Fitting a nanobody to a kinesin light chain

How can one small protein surface suit both oily and charged neighbours? That is the problem posed by this site on a kinesin light chain from a sordariomyceta fungus. Its helices carry tryptophans and isoleucine among lysines, arginines and acids, while glycines in the connecting loops leave backbone exposed. A binder must cover the nonpolar patches without stranding polar groups that water would otherwise satisfy.

Target sequence, possibly a single domain: MLTSIGNLASTFWKQGRWEEAEKLNIRVLEARKTKLGANHPDTLVSMGNLASTYRIQGRWKEAEKLEVQALEMSKMKLGTDHPDTLASMNDLAGIYWDSTRFEEAKTLMRHCVQLRGVRLGDKHLDYLSAAKTLARWES

Starting nanobody (VHH): QVQLVESGGGLVQAGGSLRLSCAASGFTGSIEMMAWYRQAPGKEREWVAAIIVETGYTKYADSVKGRFTISRDNAKNTVYLQMNSLKPEDTAVYYCYVDSDDYYWGQGTQVTVSA

Predicted complex (target, then binder):
Amino acid sequence: MLTSIGNLASTFWKQGRWEEAEKLNIRVLEARKTKLGANHPDTLVSMGNLASTYRIQGRWKEAEKLEVQALEMSKMKLGTDHPDTLASMNDLAGIYWDSTRFEEAKTLMRHCVQLRGVRLGDKHLDYLSAAKTLARWES
Amino acid sequence: QVQLVESGGGLVQAGGSLRLSCAASGFTGSIEMMAWYRQAPGKEREWVAAIIVETGYTKYADSVKGRFTISRDNAKNTVYLQMNSLKPEDTAVYYCYVDSDDYYWGQGTQVTVSA
């Protein structure tokens, strides 16, 4: 049930229906907080999804608040090098970059690239994606 | 190499019009969305308009609705921003923003609207 609503929110987001996606993501987040708890990995994924809808709208302070919260909780629950933690680092770095916090973005992305390299190897798509972004930011 | 080249900025009197363009090249992935942001002196960047490439769906910030029109030329991977009824508060650097395999920013084009 909640997964299907999350899939619909993702579809709306890709279609540019950002307010509709936001409403659905808020509903999923609140339901998961209630049913699974604020620190559950699925709840943290929902926080990231909501942050992404704020990011594309230029609501970077709102996006940052959620993604920082999700990142810190992911570090505690899953570990600092867990793929979901690194995805949250990557997303937070993007929020910093889009809001012109360039040095904070580069610092965080360097950590993400380093850890993805160690964890996943230099041929993994997630590593390559982060490394390409970092290279572009540093050029 | 990915490039976003904005053009069409300049100085215009209040009430006038400008048309911005952003030519996108060097993308290896599909372009999903093209947008315009702007940054006025001393302010944060703000979203202005977006177009979804697959569907042609367009979306605007409240401050520009009815005055600005976003469009694109599919054959050229070029997005346009037609800015009508310009106001001094529209003065800003306008940036092209593209969602593809990553999010990409152009270098910006200055728009100055004199009273």
């Amino acid at each position: 049930m909640l997964t299907s609503i999350g899939n619909l929110a993702s579809t709306f987001w890709k279609q540019g229906r950002w307010e509709e996606a936001e409403k659905l993501n808020i509903r999923v987040l609140e339901a998961r907080k209630t049913k699974l708890g604020a620190n559950h990995p699925d709840t943290l994924v929902s926080m990231g999804n909501l942050a992404s809808t704020y990011r594309i709208q230029g609501r970077w302070k709102e996006a940052e608040k959620l993604e920082v919260q999700a990142l810190e909780m992911s570090k505690m629950k899953l570990g600092t090098d867990h793929p979901d933690t690194l995805a949250s680092m990557n997303d937070l770095a993007g929020i910093y970059w889009d809001s012109t916090r360039f040095e904070e973005a580069k610092t965080l992305m360097r950590h993400c690239v380093q850890l993805r390299g160690v964890r996943l190897g230099d041929k993994h798509l997630d590593y390559l994606s982060a490394a390409k972004t970092l290279a572009r930011w540093e050029s | 190499q990915v490039q976003l080249v904005e053009s069409g900025g300049g100085l215009v009197q209040a009430g006038g019009s400008l048309r911005l363009s952003c030519a996108a090249s060097g993308f290896t992935g599909s372009i999903e969305m093209m947008a315009w942001y702007r940054q006025a002196p001393g302010k944060e960047r703000e979203w202005v308009a977006a177009i979804i490439v697959e569907t042609g769906y367009t979306k605007y910030a409240d401050s520009v609705k009815g005055r600005f029109t976003i469009s694109r030329d599919n054959a050229k991977n070029t997005v346009y921003l037609q800015m009508n009824s310009l106001k001094p508060e529209d003065t800003a650097v306008y940036y092209c923003y593209v969602d593809s395999d990553d999010y990409y920013w152009g270098q910006g084009t200055q728009v100055t609207v004199s009273a």

All structures and outcomes here are model predictions, and experiments might show different effects on binding. Residues are numbered sequentially along each chain, not by an antibody scheme. CDR1, CDR2 and CDR3 are the nanobody's variable loops, and substitutions are always in the nanobody. Each variant is built on and compared with the baseline, the best design so far.

Variant 1. Glu32 in CDR1 has no stable contact with the target, while Tyr57 in CDR2 lies against the target's Gly16. What follows from Glu32→Asp + Tyr57→Thr? Prediction: the variant comes out ahead and becomes the baseline. Asp32 also finds no partner, and Thr57 only grazes the target's Gln15. However, the binder's Lys59 now reaches Gly16 and hydrogen-bonds to its backbone. Removing the ring may open this approach, though the two substitutions cannot be separated.

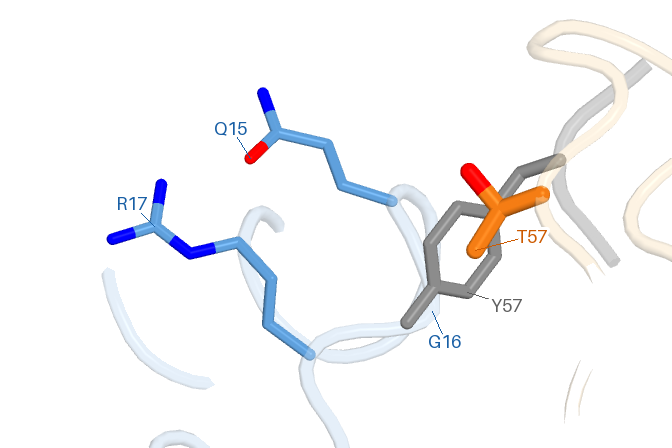
Tyr57→Thr near target Gln15, Gly16 and Arg17, with the old side chain gray, the new one orange and target residues blue. In every panel, a dashed line is a polar contact in that particular model; some don't hold up in repeat predictions, and the text doesn't count them.

Variant 2. Thr55 in CDR2 brushes the target's Gln15, and Asp101 in CDR3 forms a salt bridge with its Lys132. How does Thr55→Tyr + Asp101→Glu fare? Prediction: it falls far behind, with no reliable placement on the target. Glutamate preserves the charge but extends its reach, and tyrosine adds bulk. Either could disturb the fit, but there are no trustworthy contacts to decide between them.

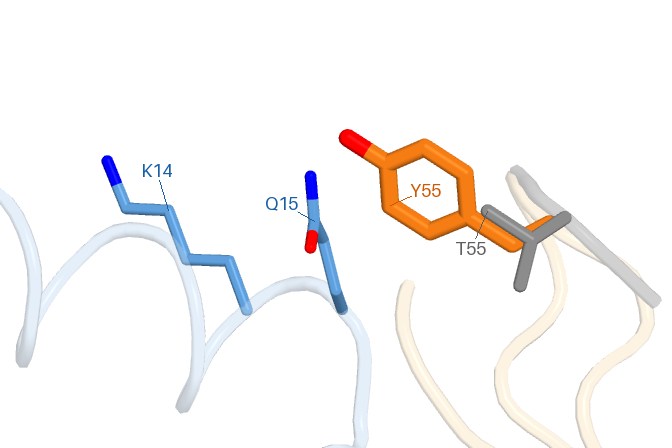
Thr55→Tyr beside target Lys14 and Gln15.

Variant 3. Thr57 lightly touches the target's Gln15, and Tyr104 in CDR3 rests on its Arg136. Where does Thr57→Tyr + Tyr104→Gln land? Prediction: far behind, and the binding arrangement is uncertain. Since the starting design accommodates Tyr57, suspicion leans toward Gln104. An aromatic ring offers arginine a broad, electron-rich face that glutamine lacks.

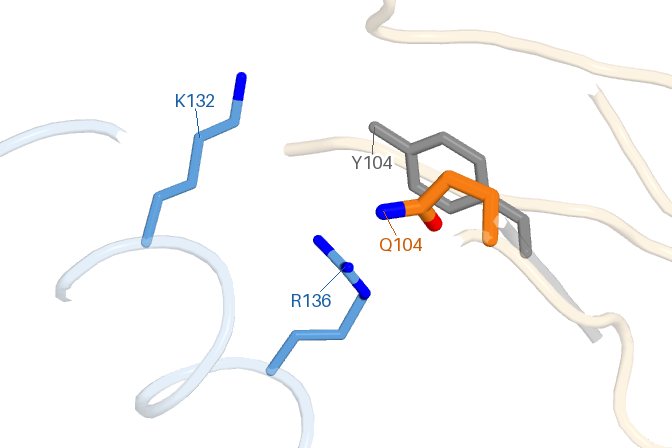
Tyr104→Gln with target Lys132 and Arg136.

Variant 4. Near Thr57 and its slight contact with the target's Gln15, the binder's Lys59 touches Gly16 and Trp18, hydrogen-bonds to the Gly16 backbone and pairs with Glu19. What does Thr57→Asn + Lys59→Arg do? Prediction: the variant comes out far behind, without a dependable docked structure. Arginine's wide, flat tip may not fit where lysine serves several partners, although Asn57 could equally be responsible.

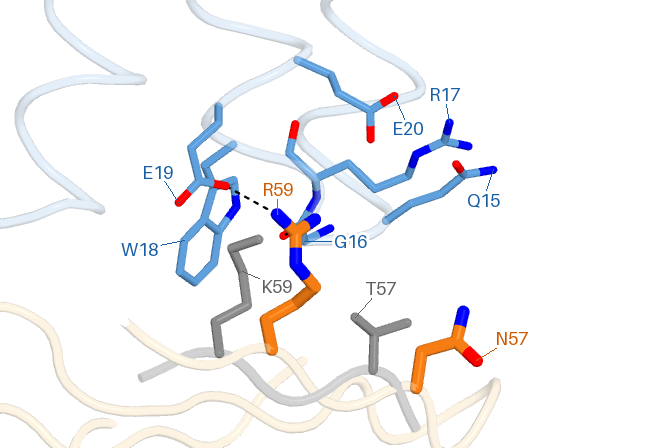
Thr57→Asn + Lys59→Arg facing the target stretch from Gln15 to Glu20.

Variant 5. Ile52 in CDR2 sits against the target's Gly16, with Thr57 skimming Gln15. What happens with Ile52→Asn + Thr57→Lys? Prediction: the model cannot settle on a complex, and the variant trails far behind. Asn52 may put an unsatisfied amide in a nonpolar contact, and Lys57 brings positive charge toward a stretch containing the target's Lys14 and Arg17. Both explanations are conjecture.

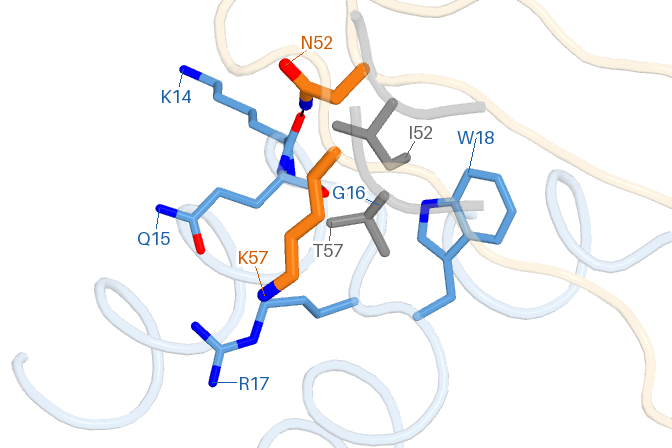
Ile52→Asn + Thr57→Lys alongside target Lys14 through Trp18.

Variant 6. Ile52 still meets the target's Gly16, and Thr55 just reaches its Gln15. How does the interface respond to Ile52→Ala + Thr55→Ser? Prediction: this pair comes out ahead and is carried forward. Ala52 nestles against the target's Trp18, and both Ser55 and Thr57 hydrogen-bond to the Gln15 backbone. Thr57 takes up contact with Gly16 as Lys59 releases it. In the framework, Trp47 leaves the target's Trp18 while Arg45 gains its Trp60. The smaller side chains together probably let CDR2 settle closer.

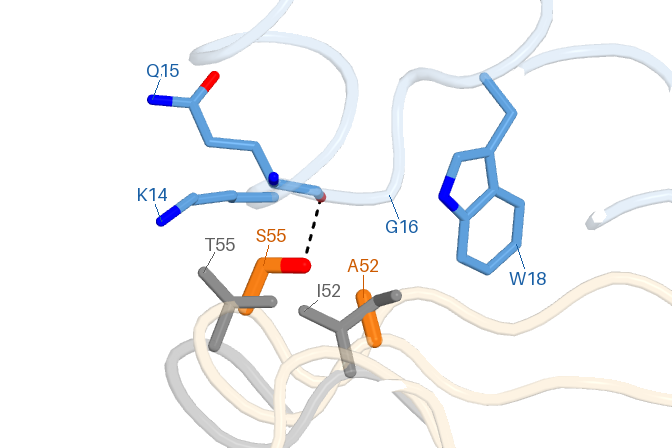
Ile52→Ala + Thr55→Ser near target Lys14, Gln15, Gly16 and Trp18.

Variant 7. Asp32 now touches the target's Lys14, while Thr57 bonds to the Gln15 backbone and contacts Gly16. What is the effect of Asp32→Glu + Thr57→Pro? Prediction: the design drops far behind, with no credible binding position. Glu32 is tolerated in the starting design, making proline the likelier cause. It restricts the backbone and lacks an amide hydrogen, so it may distort CDR2.

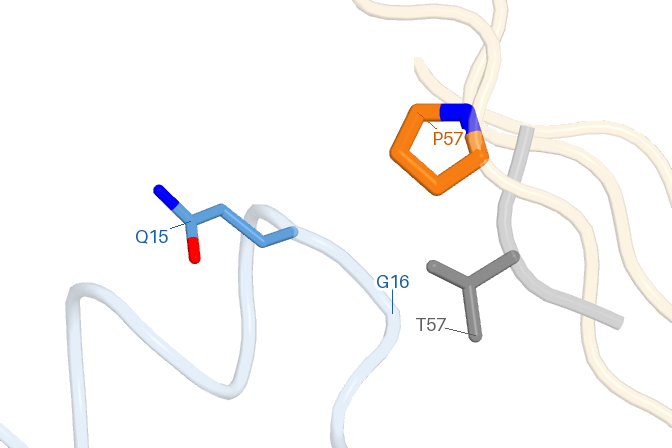
Thr57→Pro next to target Gln15 and Gly16.

Variant 8. In CDR3, Asp99 hydrogen-bonds to the target's Trp13, while Asp102 hydrogen-bonds to its Thr133 and forms a salt bridge with Arg136. How does Asp99→Leu + Asp102→Phe compare? Prediction: it comes out far behind. Leu99 and Phe102 still touch Trp13 and Thr133, respectively, but all three polar interactions vanish, and Ala52 and Lys59 lose the target's Trp18. Nonpolar contact seems a poor replacement for these bonds.

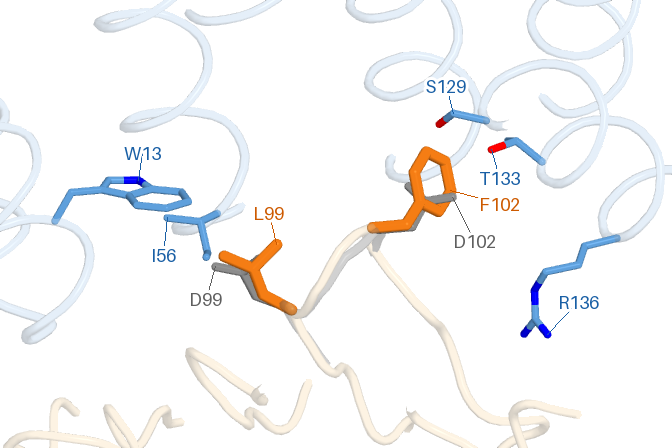
Asp99→Leu + Asp102→Phe among target Trp13, Ile56, Thr133 and Arg136.

Variant 9. Tyr97 hydrogen-bonds to the target's Asp98. Tyr103, also in CDR3, lies against the target's Arg55 and Ile56 and bonds to Arg136 through its backbone. What comes of Tyr97→Glu + Tyr103→Trp? Prediction: no convincing complex emerges, leaving the variant far behind. Glu97 would face another acid in place of a hydrogen-bond partner, and Trp103 may be too bulky.

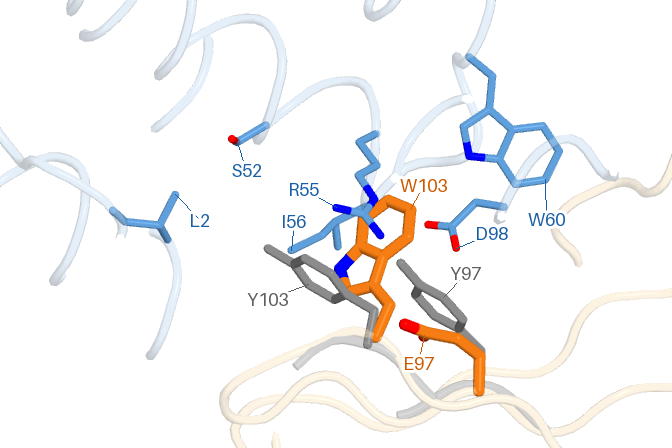
Tyr97→Glu + Tyr103→Trp, overlaid on the baseline's pose, with target Arg55, Ile56, Trp60 and Asp98.

Variant 10. Asp101 pairs with the target's Lys132, and Tyr104 leans on its Arg136. Which way does Asp101→Phe + Tyr104→Phe move the design? Prediction: it comes out behind. Phe104 keeps the Arg136 contact, whereas Phe101 finds no lasting partner. The binder's Lys59 also loses some contact with the target's Glu19. The missing Lys132 salt bridge is the most direct explanation, though it is not tested alone.

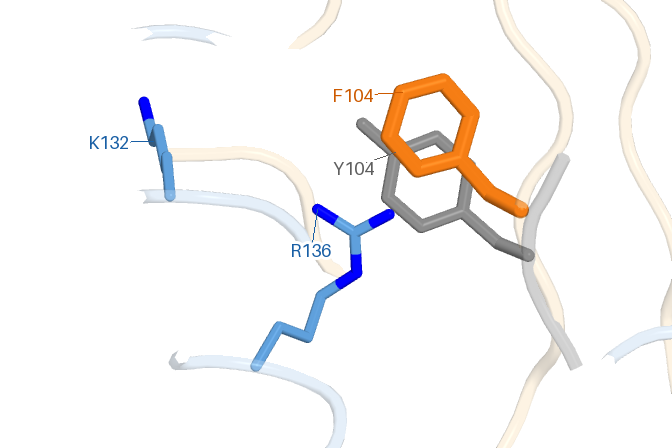
Tyr104→Phe beside target Lys132 and Arg136.

Variant 11. Ser55 touches the target's Gln15 and bonds to its backbone, while Tyr103 contacts Arg55, Ile56 and Arg136. What about Ser55→Tyr + Tyr103→His? Prediction: the variant runs about level, so the baseline stays. Tyr55 trades the hydrogen bond for contact spanning Lys14 and Gln15. His103 hydrogen-bonds to Arg55 but gives up Ile56 and Arg136. In the framework, Arg45 gains hydrogen bonds with the target's Trp60 and Asp98, while Tyr37 loses its Gly58. Gains and losses plausibly cancel. Tyr55 can evidently fit, so its bulk alone does not explain variant 2.

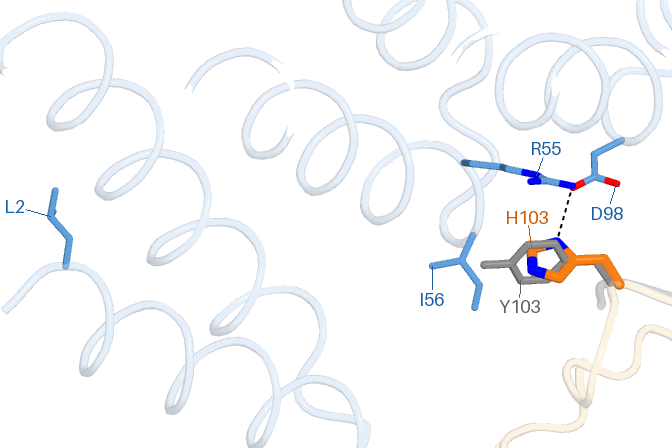
Tyr103→His near target Arg55, Ile56 and Asp98.

Variant 12. Ile51 in CDR2 has only marginal contact with the target's Trp18, and Asp102 engages its Thr133 and Arg136. Where does Ile51→Phe + Asp102→Gln leave the design? Prediction: far behind the baseline. Phe51 makes no persistent contact. Gln102 hydrogen-bonds to the target's Ser129 and Thr133 but cannot form the salt bridge. Tyr37 also loses the target's Gly58, and Ala52 its Trp18. Neutral hydrogen bonds may not make up for the charge, though Phe51 could also shift CDR2.

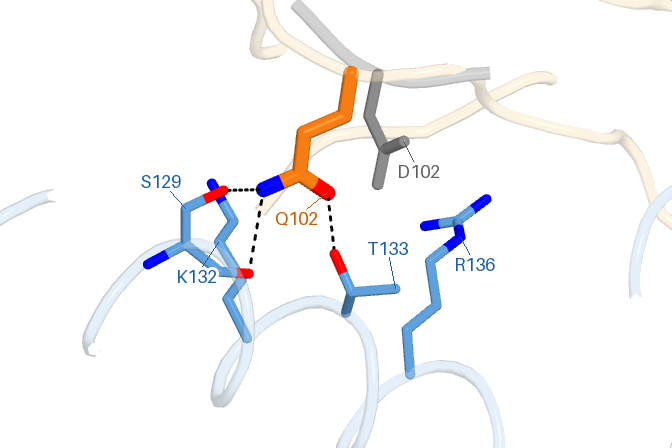
Asp102→Gln with target Ser129, Lys132, Thr133 and Arg136.

Variant 13. Neither Val53 nor Thr58 in CDR2 maintains contact with the target. What results from Val53→Thr + Thr58→Ala? Prediction: the variant is roughly even with the baseline and is not adopted. The new residues also stay clear of the target, and Lys59 loses some contact with its Glu19. These positions appear to tolerate modest changes.

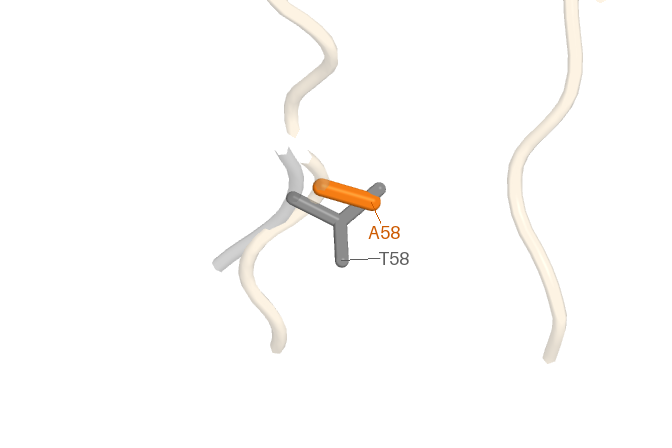
Thr58→Ala, with no target residue near enough to draw.

Variant 14. Thr57 bonds to the target's Gln15 backbone and touches Gly16. Tyr103 meets its Arg55 and Ile56, with a backbone bond to Arg136. How does Thr57→Ala + Tyr103→Leu do? Prediction: it comes out ahead and becomes the baseline. Ala57 loses the hydrogen bond and only skims Gln15, Gly16 and Trp18, while Leu103 keeps all of tyrosine's partners. The contacts do not explain the gain. Leucine may simply fit better against Ile56 and the hydrocarbon stem of Arg55.

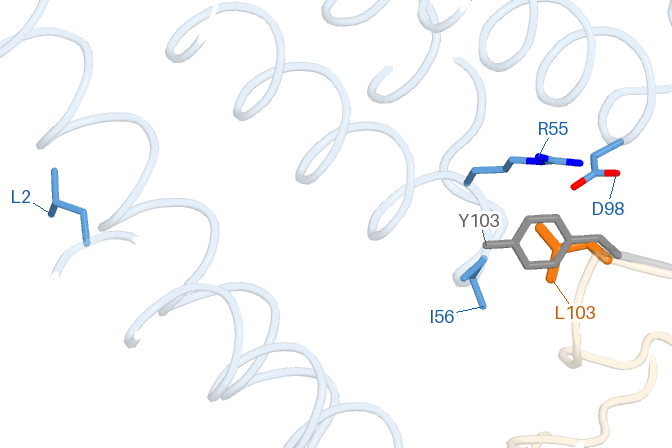
Tyr103→Leu beside target Arg55, Ile56 and Asp98.

Variant 15. Met33 in CDR1 rests against the target's Trp18, and Leu103 contacts its Arg55, Ile56 and Arg136. What follows from Met33→Ala + Leu103→Tyr? Prediction: the pair puts the design far behind. Ala33 scarcely reaches Trp18, and Tyr103 keeps Arg55 and the backbone bond but misses Ile56. The binder's Asp32, Ala52 and Asp99 lose Lys14, Trp18 and Trp13, respectively, although Trp47 gains the target's Gln57. Methionine may help seat this whole region.

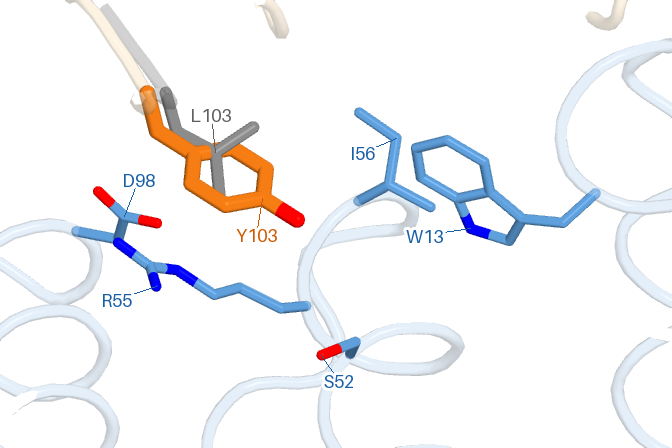
Leu103→Tyr among target Trp13, Arg55, Ile56 and Asp98.

Variant 16. Asp102 bonds to the target's Thr133 and pairs with its Arg136, on which Tyr104 also rests. What does Asp102→Gly + Tyr104→Arg bring? Prediction: this variant comes out far behind. Gly102 holds nothing, and Arg104 touches Arg136, putting two positive charges together. Met33 gains the target's Ile56, but exchanging attraction for repulsion probably outweighs that.

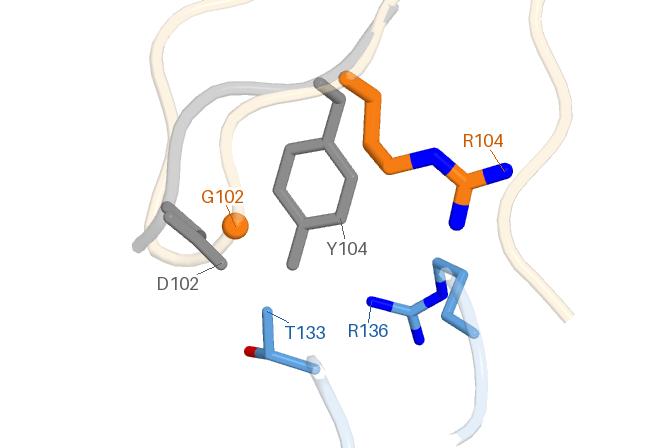
Asp102→Gly + Tyr104→Arg facing target Thr133 and Arg136.

Variant 17. Ser30 in CDR1 has no regular target partner, while Leu103 meets the target's Arg55, Ile56 and Arg136. How does Ser30→Pro + Leu103→Tyr turn out? Prediction: it comes out behind. Pro30 remains out of contact and Tyr103 retains leucine's partners, so the contacts offer no explanation. Both returns to tyrosine lose ground, consistent with a preference for leucine, though proline may contribute here. The steeper fall in variant 15 points toward Ala33.

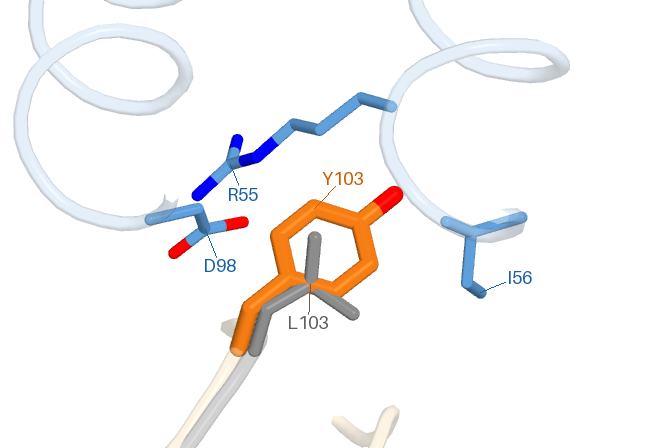
Leu103→Tyr near target Arg55, Ile56 and Asp98.

The best design is variant 14, which comes out far ahead of the start in the prediction and has a confidently modelled interface. Relative to the start, it carries Glu32→Asp + Ile52→Ala + Thr55→Ser + Tyr57→Ala + Tyr103→Leu.

Final sequence: QVQLVESGGGLVQAGGSLRLSCAASGFTGSIDMMAWYRQAPGKEREWVAAIAVESGATKYADSVKGRFTISRDNAKNTVYLQMNSLKPEDTAVYYCYVDSDDLYWGQGTQVTVSA

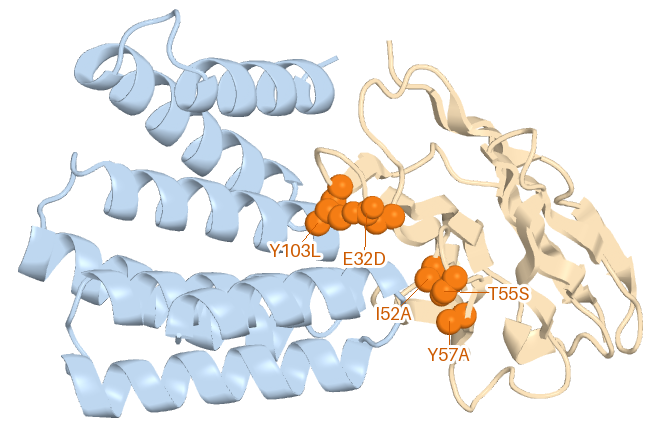
The whole final complex, with the target pale blue, the binder pale orange and side chains that differ from the start as orange spheres.

What does this target want from a binder? Because substitutions come in pairs, single-position preferences remain inferences. Around the target's Gln15, Gly16 and Trp18, the predictions favor a compact CDR2, with alanine at 52 and 57 and serine at 55, although tyrosine at 55 can be accommodated. Met33 supplies nonpolar cover for Trp18, and Lys59 touches that ring while pairing with Glu19.

In CDR3, the predictions favor aspartates at 99, 101 and 102, facing the target's Trp13, Lys132 and Arg136, respectively. They also favor leucine at 103 against Arg55 and Ile56, an aromatic ring at 104 against Arg136, and Tyr97 as a donor to Asp98. The binder's framework residues Tyr37, Arg45 and Trp105, never varied here, complete the interface around the target's Trp60.

The changes to avoid, on these predictions, are removing the charge at 102, shortening Met33, putting proline at 57, and placing like charges opposite the target's Asp98 or Arg136.